User: The target is a BolA family protein from Anthocerotibacteraceae.

Target sequence: MTTPTQVLTALQMAFPGAQITAEDSACGHGSEHFSVQVVSPDFVGQGLVERHRRVYAALGPFLQEDMHALMIEALAPDEVRVTP

Starting nanobody, numbered sequentially: QVQLVESGGGLVQAGGSLRLSCAASGRTSSLYNMGWFRQAPGKEREFVAAINLIIDFTYYADSVKGRFTISRDNAKNTVYLQMNSLKPEDTAVYYCAATTRPFFYSRLPRDYDYWGQGTQVTVSS

In silico complex, binder last:
């Protein structure tokens, strides 16, 4: 069974120094809906395709049938919105 | 706004094949996933197959793996479902669905915001 801690560990191994948020957002009952945000300097200069492929490679062992939906946001540090 | 139009449904004998098409129009550049769900009478709409349009990652329900193949054309506005080795239990209305939310994948109907009108697939024994 995949847990938020396992996902965080895998992503930290793949993206050292990243700010990583992972949570199970199974709102309501009976569904598994997983959300991940990775903010990494490693994404600087990389387009959406490469970022998603890198996240997919890190999470491959954890893409199981009991995780029915996965939302991914892969950002460079300068892409995180700053609200004055 | 995105509009989806399915075609290719019909009546086929068990063991036969059909190819479904889903043409997307409108603001298609913002789509993350496109795919297929199906609904038999008296049953809930269930996931069949989908493709992540960012990296062309495809994923399938267990009940159709090895028999169905999802693909898209180079223009990235049309998605196909090749259905081989059809069984009577594949009989359903097949719906094309799409989402602009940043899912890597989703097998859940509630995560898809755009839906086609449906195309009937009937598999006779």
């Amino acid at each position: 069974m995949t847990t938020p801690t396992q996902v965080l560990t895998a992503l930290q191994m793949a993206f050292p120094g990243a700010q990583i948020t992972a949570e199970d957002s199974a709102c309501g009952h009976g569904s598994e809906h997983f959300s991940v945000q990775v903010v990494s300097p490693d994404f600087v200069g990389q387009g959406l395709v490469e970022r998603h492929r890198r996240v997919y490679a890190a999470l491959g062992p954890f893409l199981q049938e009991d995780m029915h939906a996965l939302m991914i946001e892969a950002l460079a540090p300068d892409e995180v919105r700053v609200t004055p | 706004q995105v509009q989806l139009v399915e075609s290719g449904g019909g009546l086929v004998q068990a063991g036969g094949s059909l190819r479904l098409s889903c043409a997307a129009s409108g603001r298609t550049s913002s789509l993350y996933n496109m795919g297929w769900f199906r609904q038999a009478p008296g049953k809930e709409r269930e996931f069949v197959a989908a493709i992540n349009l960012i990296i062309d990652f495809t994923y399938y329900a267990d009940s159709v793996k090895g028999r169905f193949t999802i693909s898209r054309d180079n223009a990235k506005n049309t998605v196909y479902l090749q259905m081989n080795s059809l069984k009577p239990e594949d009989t359903a209305v097949y719906y094309c669905a799409a989402t602009t939310r940043p899912f890597f994948y989703s097998r859940l109907p509630r995560d898809y915001d755009y839906w086609g009108q449906g195309t009937q697939v009937t598999v006779s024994s």

All structures and binding effects here are computed, not measured.

What's the likely effect of D111L in the binder's CDR3?

Expert: Likely a loss in binding. D111 rests against target H33, and with leucine the candidate has no reliable pose, so there are no new contacts to explain the loss.

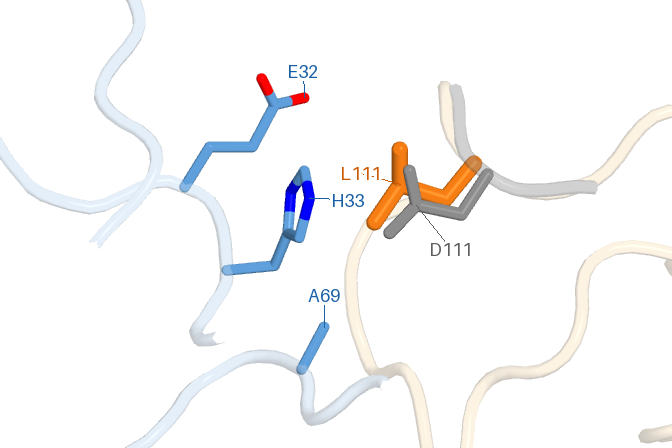
D111L near target E32, H33 and A69, with the old side chain gray, the new one orange and target residues blue. These views use one predicted model apiece and draw its polar contacts as dashes; the text counts only contacts that most of the models share.

User: Is F103Y, also in CDR3, likely to gain or lose affinity?

Expert: Likely neither. Tyrosine keeps phenylalanine's packing against target H33, A69 and M71. Its hydroxyl adds a hydrogen bond to H33, which may only repay the cost of shedding water.

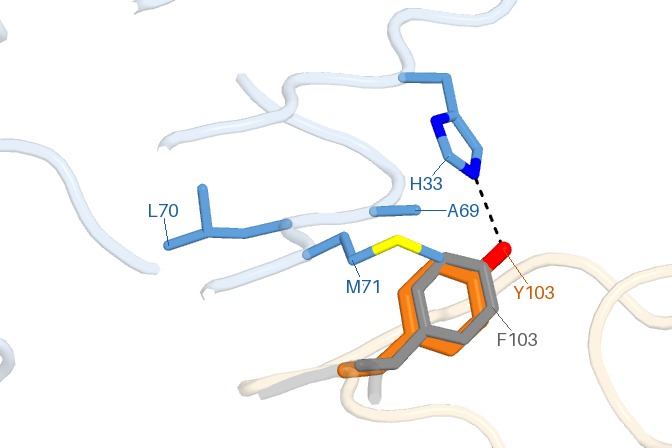
F103Y with target H33, A69, L70 and M71.

User: Is R101G a gain or a loss for binding?

Expert: Seemingly a wash. Neither arginine nor glycine at this CDR3 position makes lasting contact with the target.

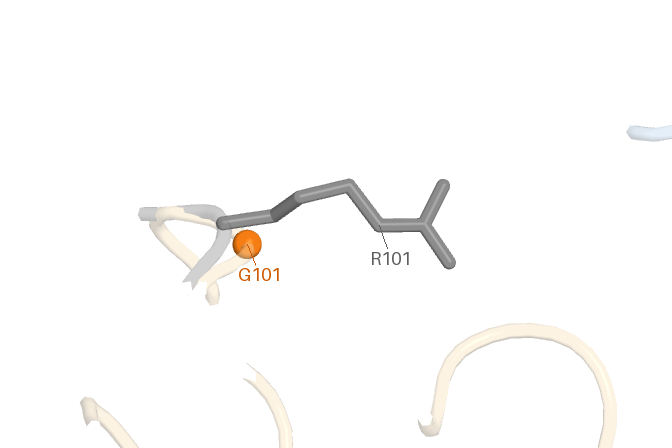
R101G, with no target residue close enough to draw.

User: How does I55N+F103Y+Y105K affect the bound state?

Expert: It is predicted to be greatly destabilised, with no dependable pose. In the parent sequence, CDR2's I55 touches target V49 and R53, while CDR3's Y105 lies against target L63 and M67 through L70. F103Y alone is neutral, so suspicion falls on putting polar groups at these two largely nonpolar contacts.

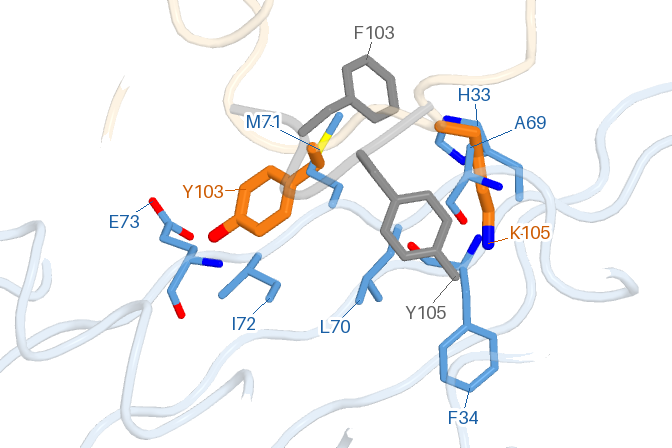
Y105K and F103Y laid onto the earlier pose, near target H33 and A69 through E73.

User: Is D111F a stronger or weaker binder than the parent sequence?

Expert: About on par, by prediction. Phenylalanine keeps the contact with target H33, while small gains and losses occur elsewhere. The charge therefore seems dispensable, and its removal alone cannot explain the leucine result.

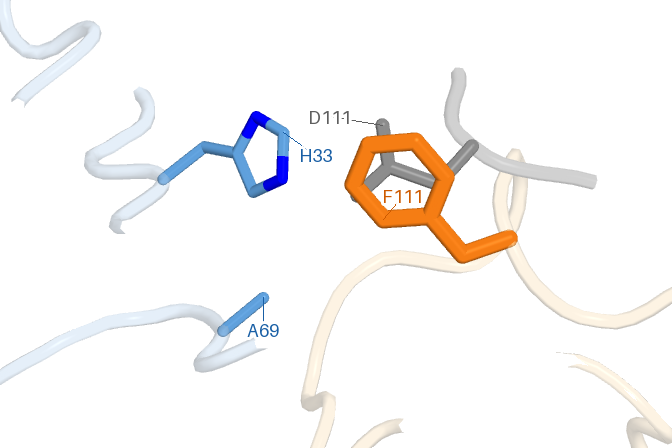
D111F beside target H33 and A69.

User: What's the likely effect of Y105H+R110P+D111E?

Expert: Likely a large loss, and no pose is convincing. Histidine is smaller and more polar than Y105, proline restricts the backbone where R110 only grazes target C27 and H33, and glutamate lengthens the side chain facing H33. Any could contribute.

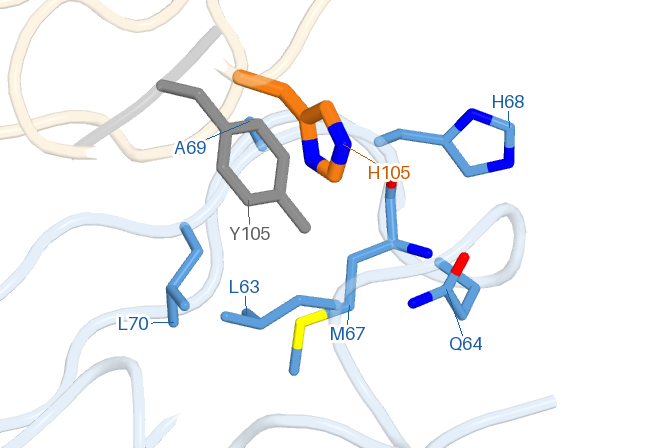
Y105H among target L63, Q64 and M67 through L70.

User: Should I54E, in CDR2, gain or lose affinity?

Expert: It is likely to gain, and this candidate becomes the parent sequence. Isoleucine touches target L48 and V49, whereas glutamate keeps only L48, so packing doesn't explain it. The negative charge may suit nearby target R53, though no salt bridge appears. An unfavorable approach between binder D62 and target E65 also disappears.

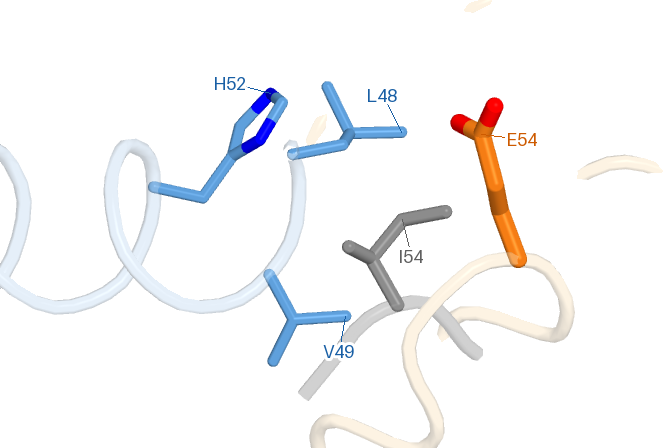
I54E near target L48, V49 and H52.

User: Is Y105I+R110H+D111Y a gain or a loss?

Expert: Seemingly a large loss. I105 keeps the backbone hydrogen bond to target L70, but gives up tyrosine's bond to the M67 backbone and its packing on H68 and L70. H110 loses the salt bridge that R110 makes with target E32 in this parent sequence. Y111 retains the H33 contacts and adds A69, evidently without compensating.

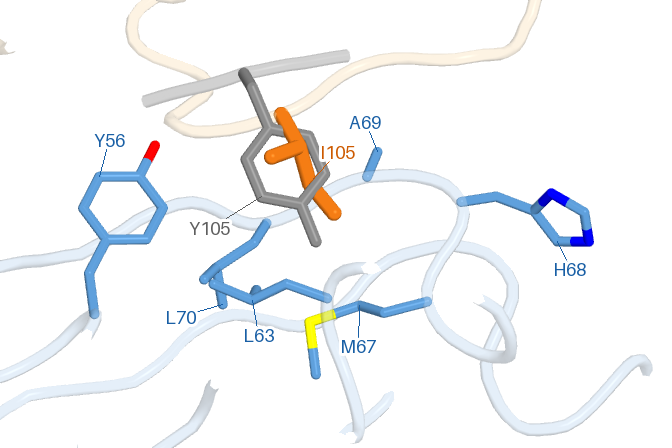
Y105I with target Y56, L63 and M67 through L70.

User: What does F103Y do to the bound state now that I54E is present?

Expert: The modelled stability is essentially unaltered. Tyrosine again keeps the ring's packing and adds a hydrogen bond to target H33, to no clear benefit.

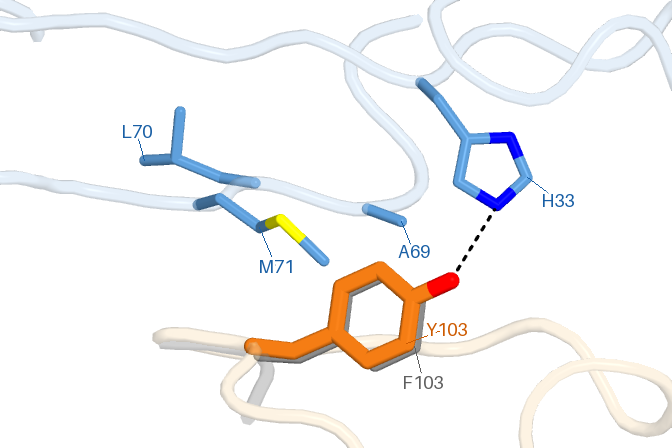
F103Y on the I54E background, with target H33, A69, L70 and M71.

User: Is F103K+Y105N+L108W stronger or weaker than the parent sequence?

Expert: Much weaker, by prediction, with no trustworthy pose. Two CDR3 rings that cover the target strand around A69 become polar side chains, and a bulky tryptophan replaces the leucine against target H68. Lost nonpolar packing is a plausible cause, but the changes cannot be separated.

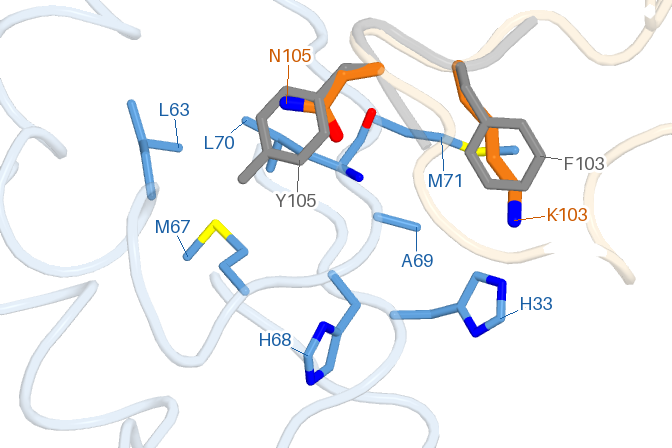
Y105N and F103K laid onto the earlier pose, near target H33, L63 and M67 through M71.

User: What's the likely effect of I55V+F103H+Y105V?

Expert: Likely a gain, and all three changes enter the parent sequence. CDR3 rearranges: H103 leaves the H33 side of the target to hydrogen-bond with H52 and the I72 backbone. Binder F104 moves the opposite way, from target H52 and Y56 to H33 and A69.

V105 sits against target Y56, L63 and L70, keeping the backbone bond to L70, and V55 trades target L48 and H52 for R53 and Y56. The smaller side chains may permit a closer fit, but no single change can be credited.

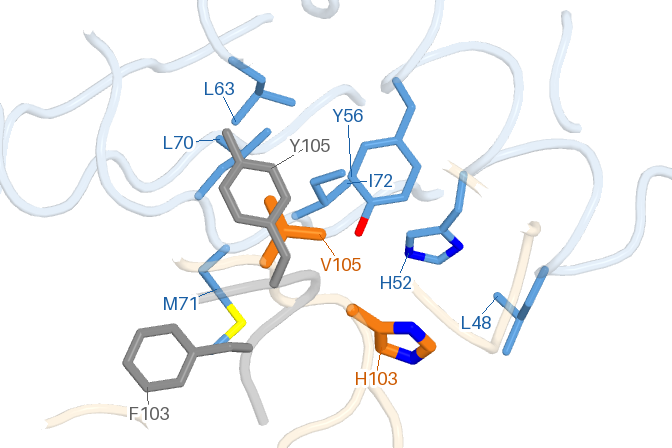
Y105V and F103H with target H52, Y56, L63, L70 and I72.

User: Is V105L likely to gain or lose affinity?

Expert: Likely to lose. Leucine still reaches target Y56 and L63 and keeps the backbone bond to L70, but no longer packs against that residue. Compact valine apparently fits this arrangement better.

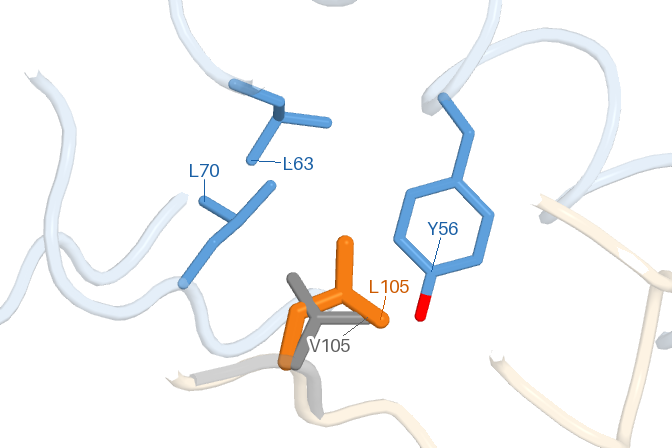
V105L against target Y56, L63 and L70.

User: Is N52D, in CDR2, a gain or a loss?

Expert: Seemingly a loss. Binder N52 only brushes target Y56, whereas aspartate packs against it and forms a hydrogen bond. Partly burying a charge may cost more than that bond returns.

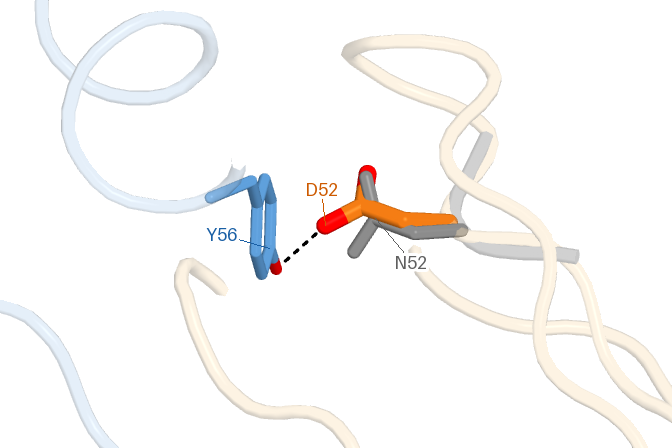
N52D beside target Y56.

User: How does R107K, in CDR3, affect the bound state?

Expert: It is predicted to be stabilised, and the change joins the parent sequence. Lysine keeps arginine's hydrogen bonds to the backbone of target L63 and H68 and adds one to that of E65. Its compact charged tip may fit these carbonyls better, even though binder L108 and R110 lose their contacts with target E32.

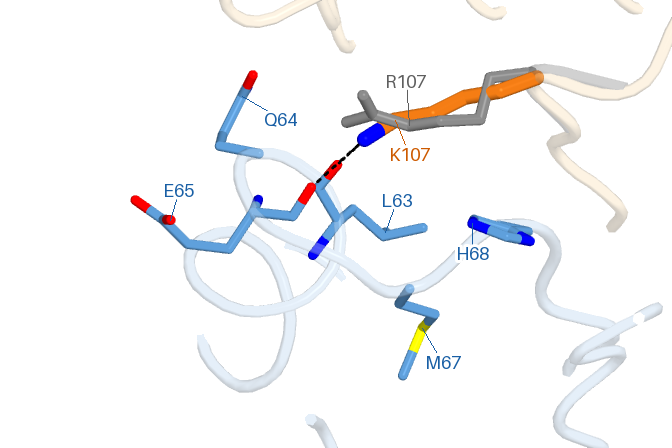
R107K with target L63, Q64, E65, M67 and H68.

User: Is E54K stronger or weaker than the parent sequence?

Expert: Much weaker, by prediction. Both side chains merely skim target V49, though binder V55 loses its contact with target H52. Direct contacts explain little, but the charge reversal fits the idea that the target's R53 region prefers an acidic neighbor.

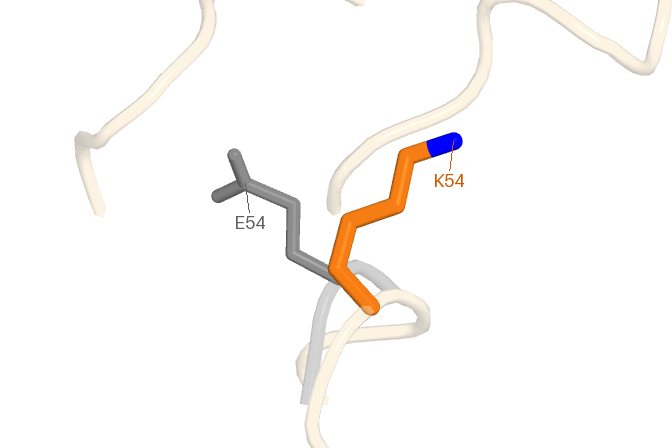
E54K, with no target residue near enough to draw.

User: What's the likely effect of E54Q+H103Y+S106L?

Expert: Likely a large loss. Y103 returns to target H33, A69 and M71, giving up histidine's bonds to H52 and I72, while binder F104 swings back to target H52 and Y56. Q54 removes a charge and still barely meets target V49, and L106 touches A69 as serine does. Undoing the CDR3 arrangement may matter, but so may the lost charge.

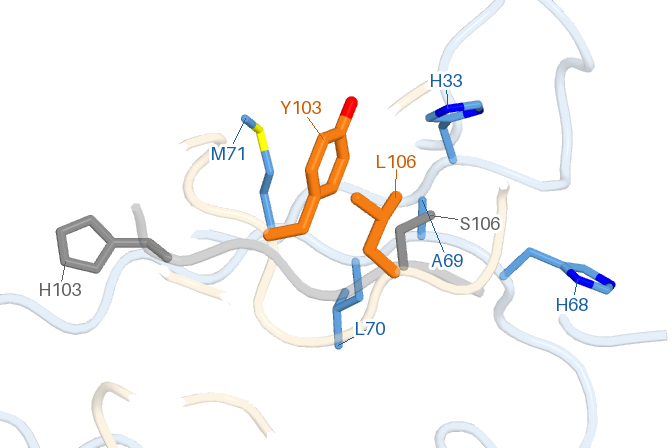
H103Y and S106L near target H33 and H68 through M71, with the old binder laid onto the new pose.

User: Should N52L+F57Y+S106T gain or lose affinity?

Expert: It is likely to lose a great deal. In CDR2, F57 lies against target Y56, G60 and L63. Tyrosine keeps only the L63 packing, forming hydrogen bonds to target G60 and Q64, while binder Y60 loses its backbone bond to Q64. L52 now contacts target Y56, and T106 stays on A69. Disturbed packing along this helix is a possible, unisolated cause.

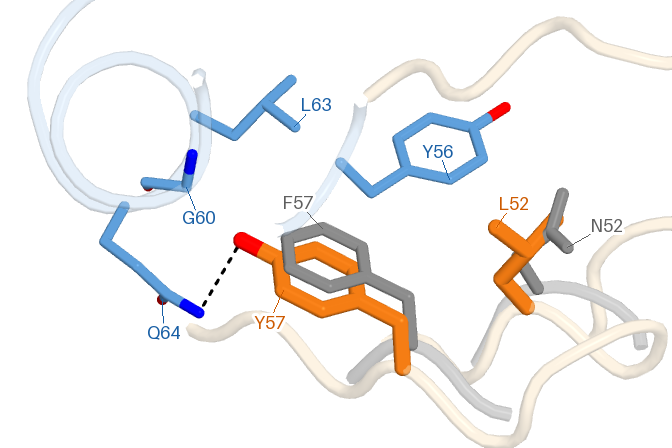
F57Y and N52L with target Y56, G60, L63 and Q64.

User: Which design is best overall?

Expert: The one carrying I54E+I55V+F103H+Y105V+R107K, predicted to bind far better than the start, with a confidently modelled interface.

Final sequence: QVQLVESGGGLVQAGGSLRLSCAASGRTSSLYNMGWFRQAPGKEREFVAAINLEVDFTYYADSVKGRFTISRDNAKNTVYLQMNSLKPEDTAVYYCAATTRPHFVSKLPRDYDYWGQGTQVTVSS

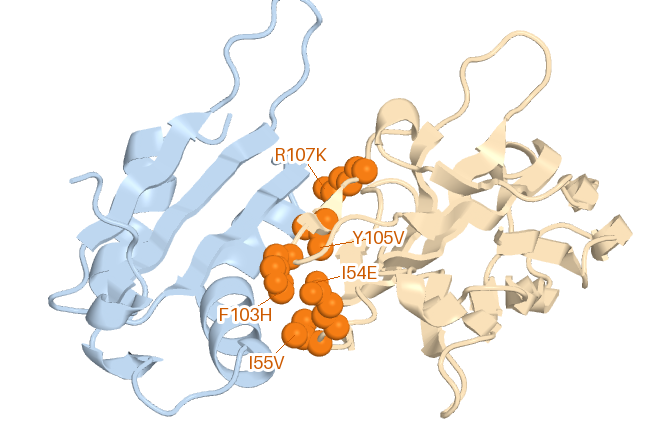
The final complex, target pale blue and binder pale orange, with side chains that differ from the start as orange spheres.

User: What does this target want from a binder?

Expert: The predictions favor a CDR3 whose backbone pairs with the target at H68, L70 and I72. Along it, they favor histidine at 103 facing target H52, an aromatic ring at 104 over H33, A69 and M71, compact valine at 105 against Y56, L63 and L70, and lysine at 107 among backbone carbonyls.

In CDR2, they favor an acidic residue at 54, with nonpolar V55 and F57 covering the target's helical surface from V49 to L63. The support for H103, V55 and F57 comes from combined changes only.

The predictions argue against lysine at 54, aspartate at 52, and leucine at 105 or 111, and every combination with lysine, histidine or asparagine at 105 fares badly. An extra hydrogen bond alone, as with F103Y or N52D, is no assurance of better predicted binding.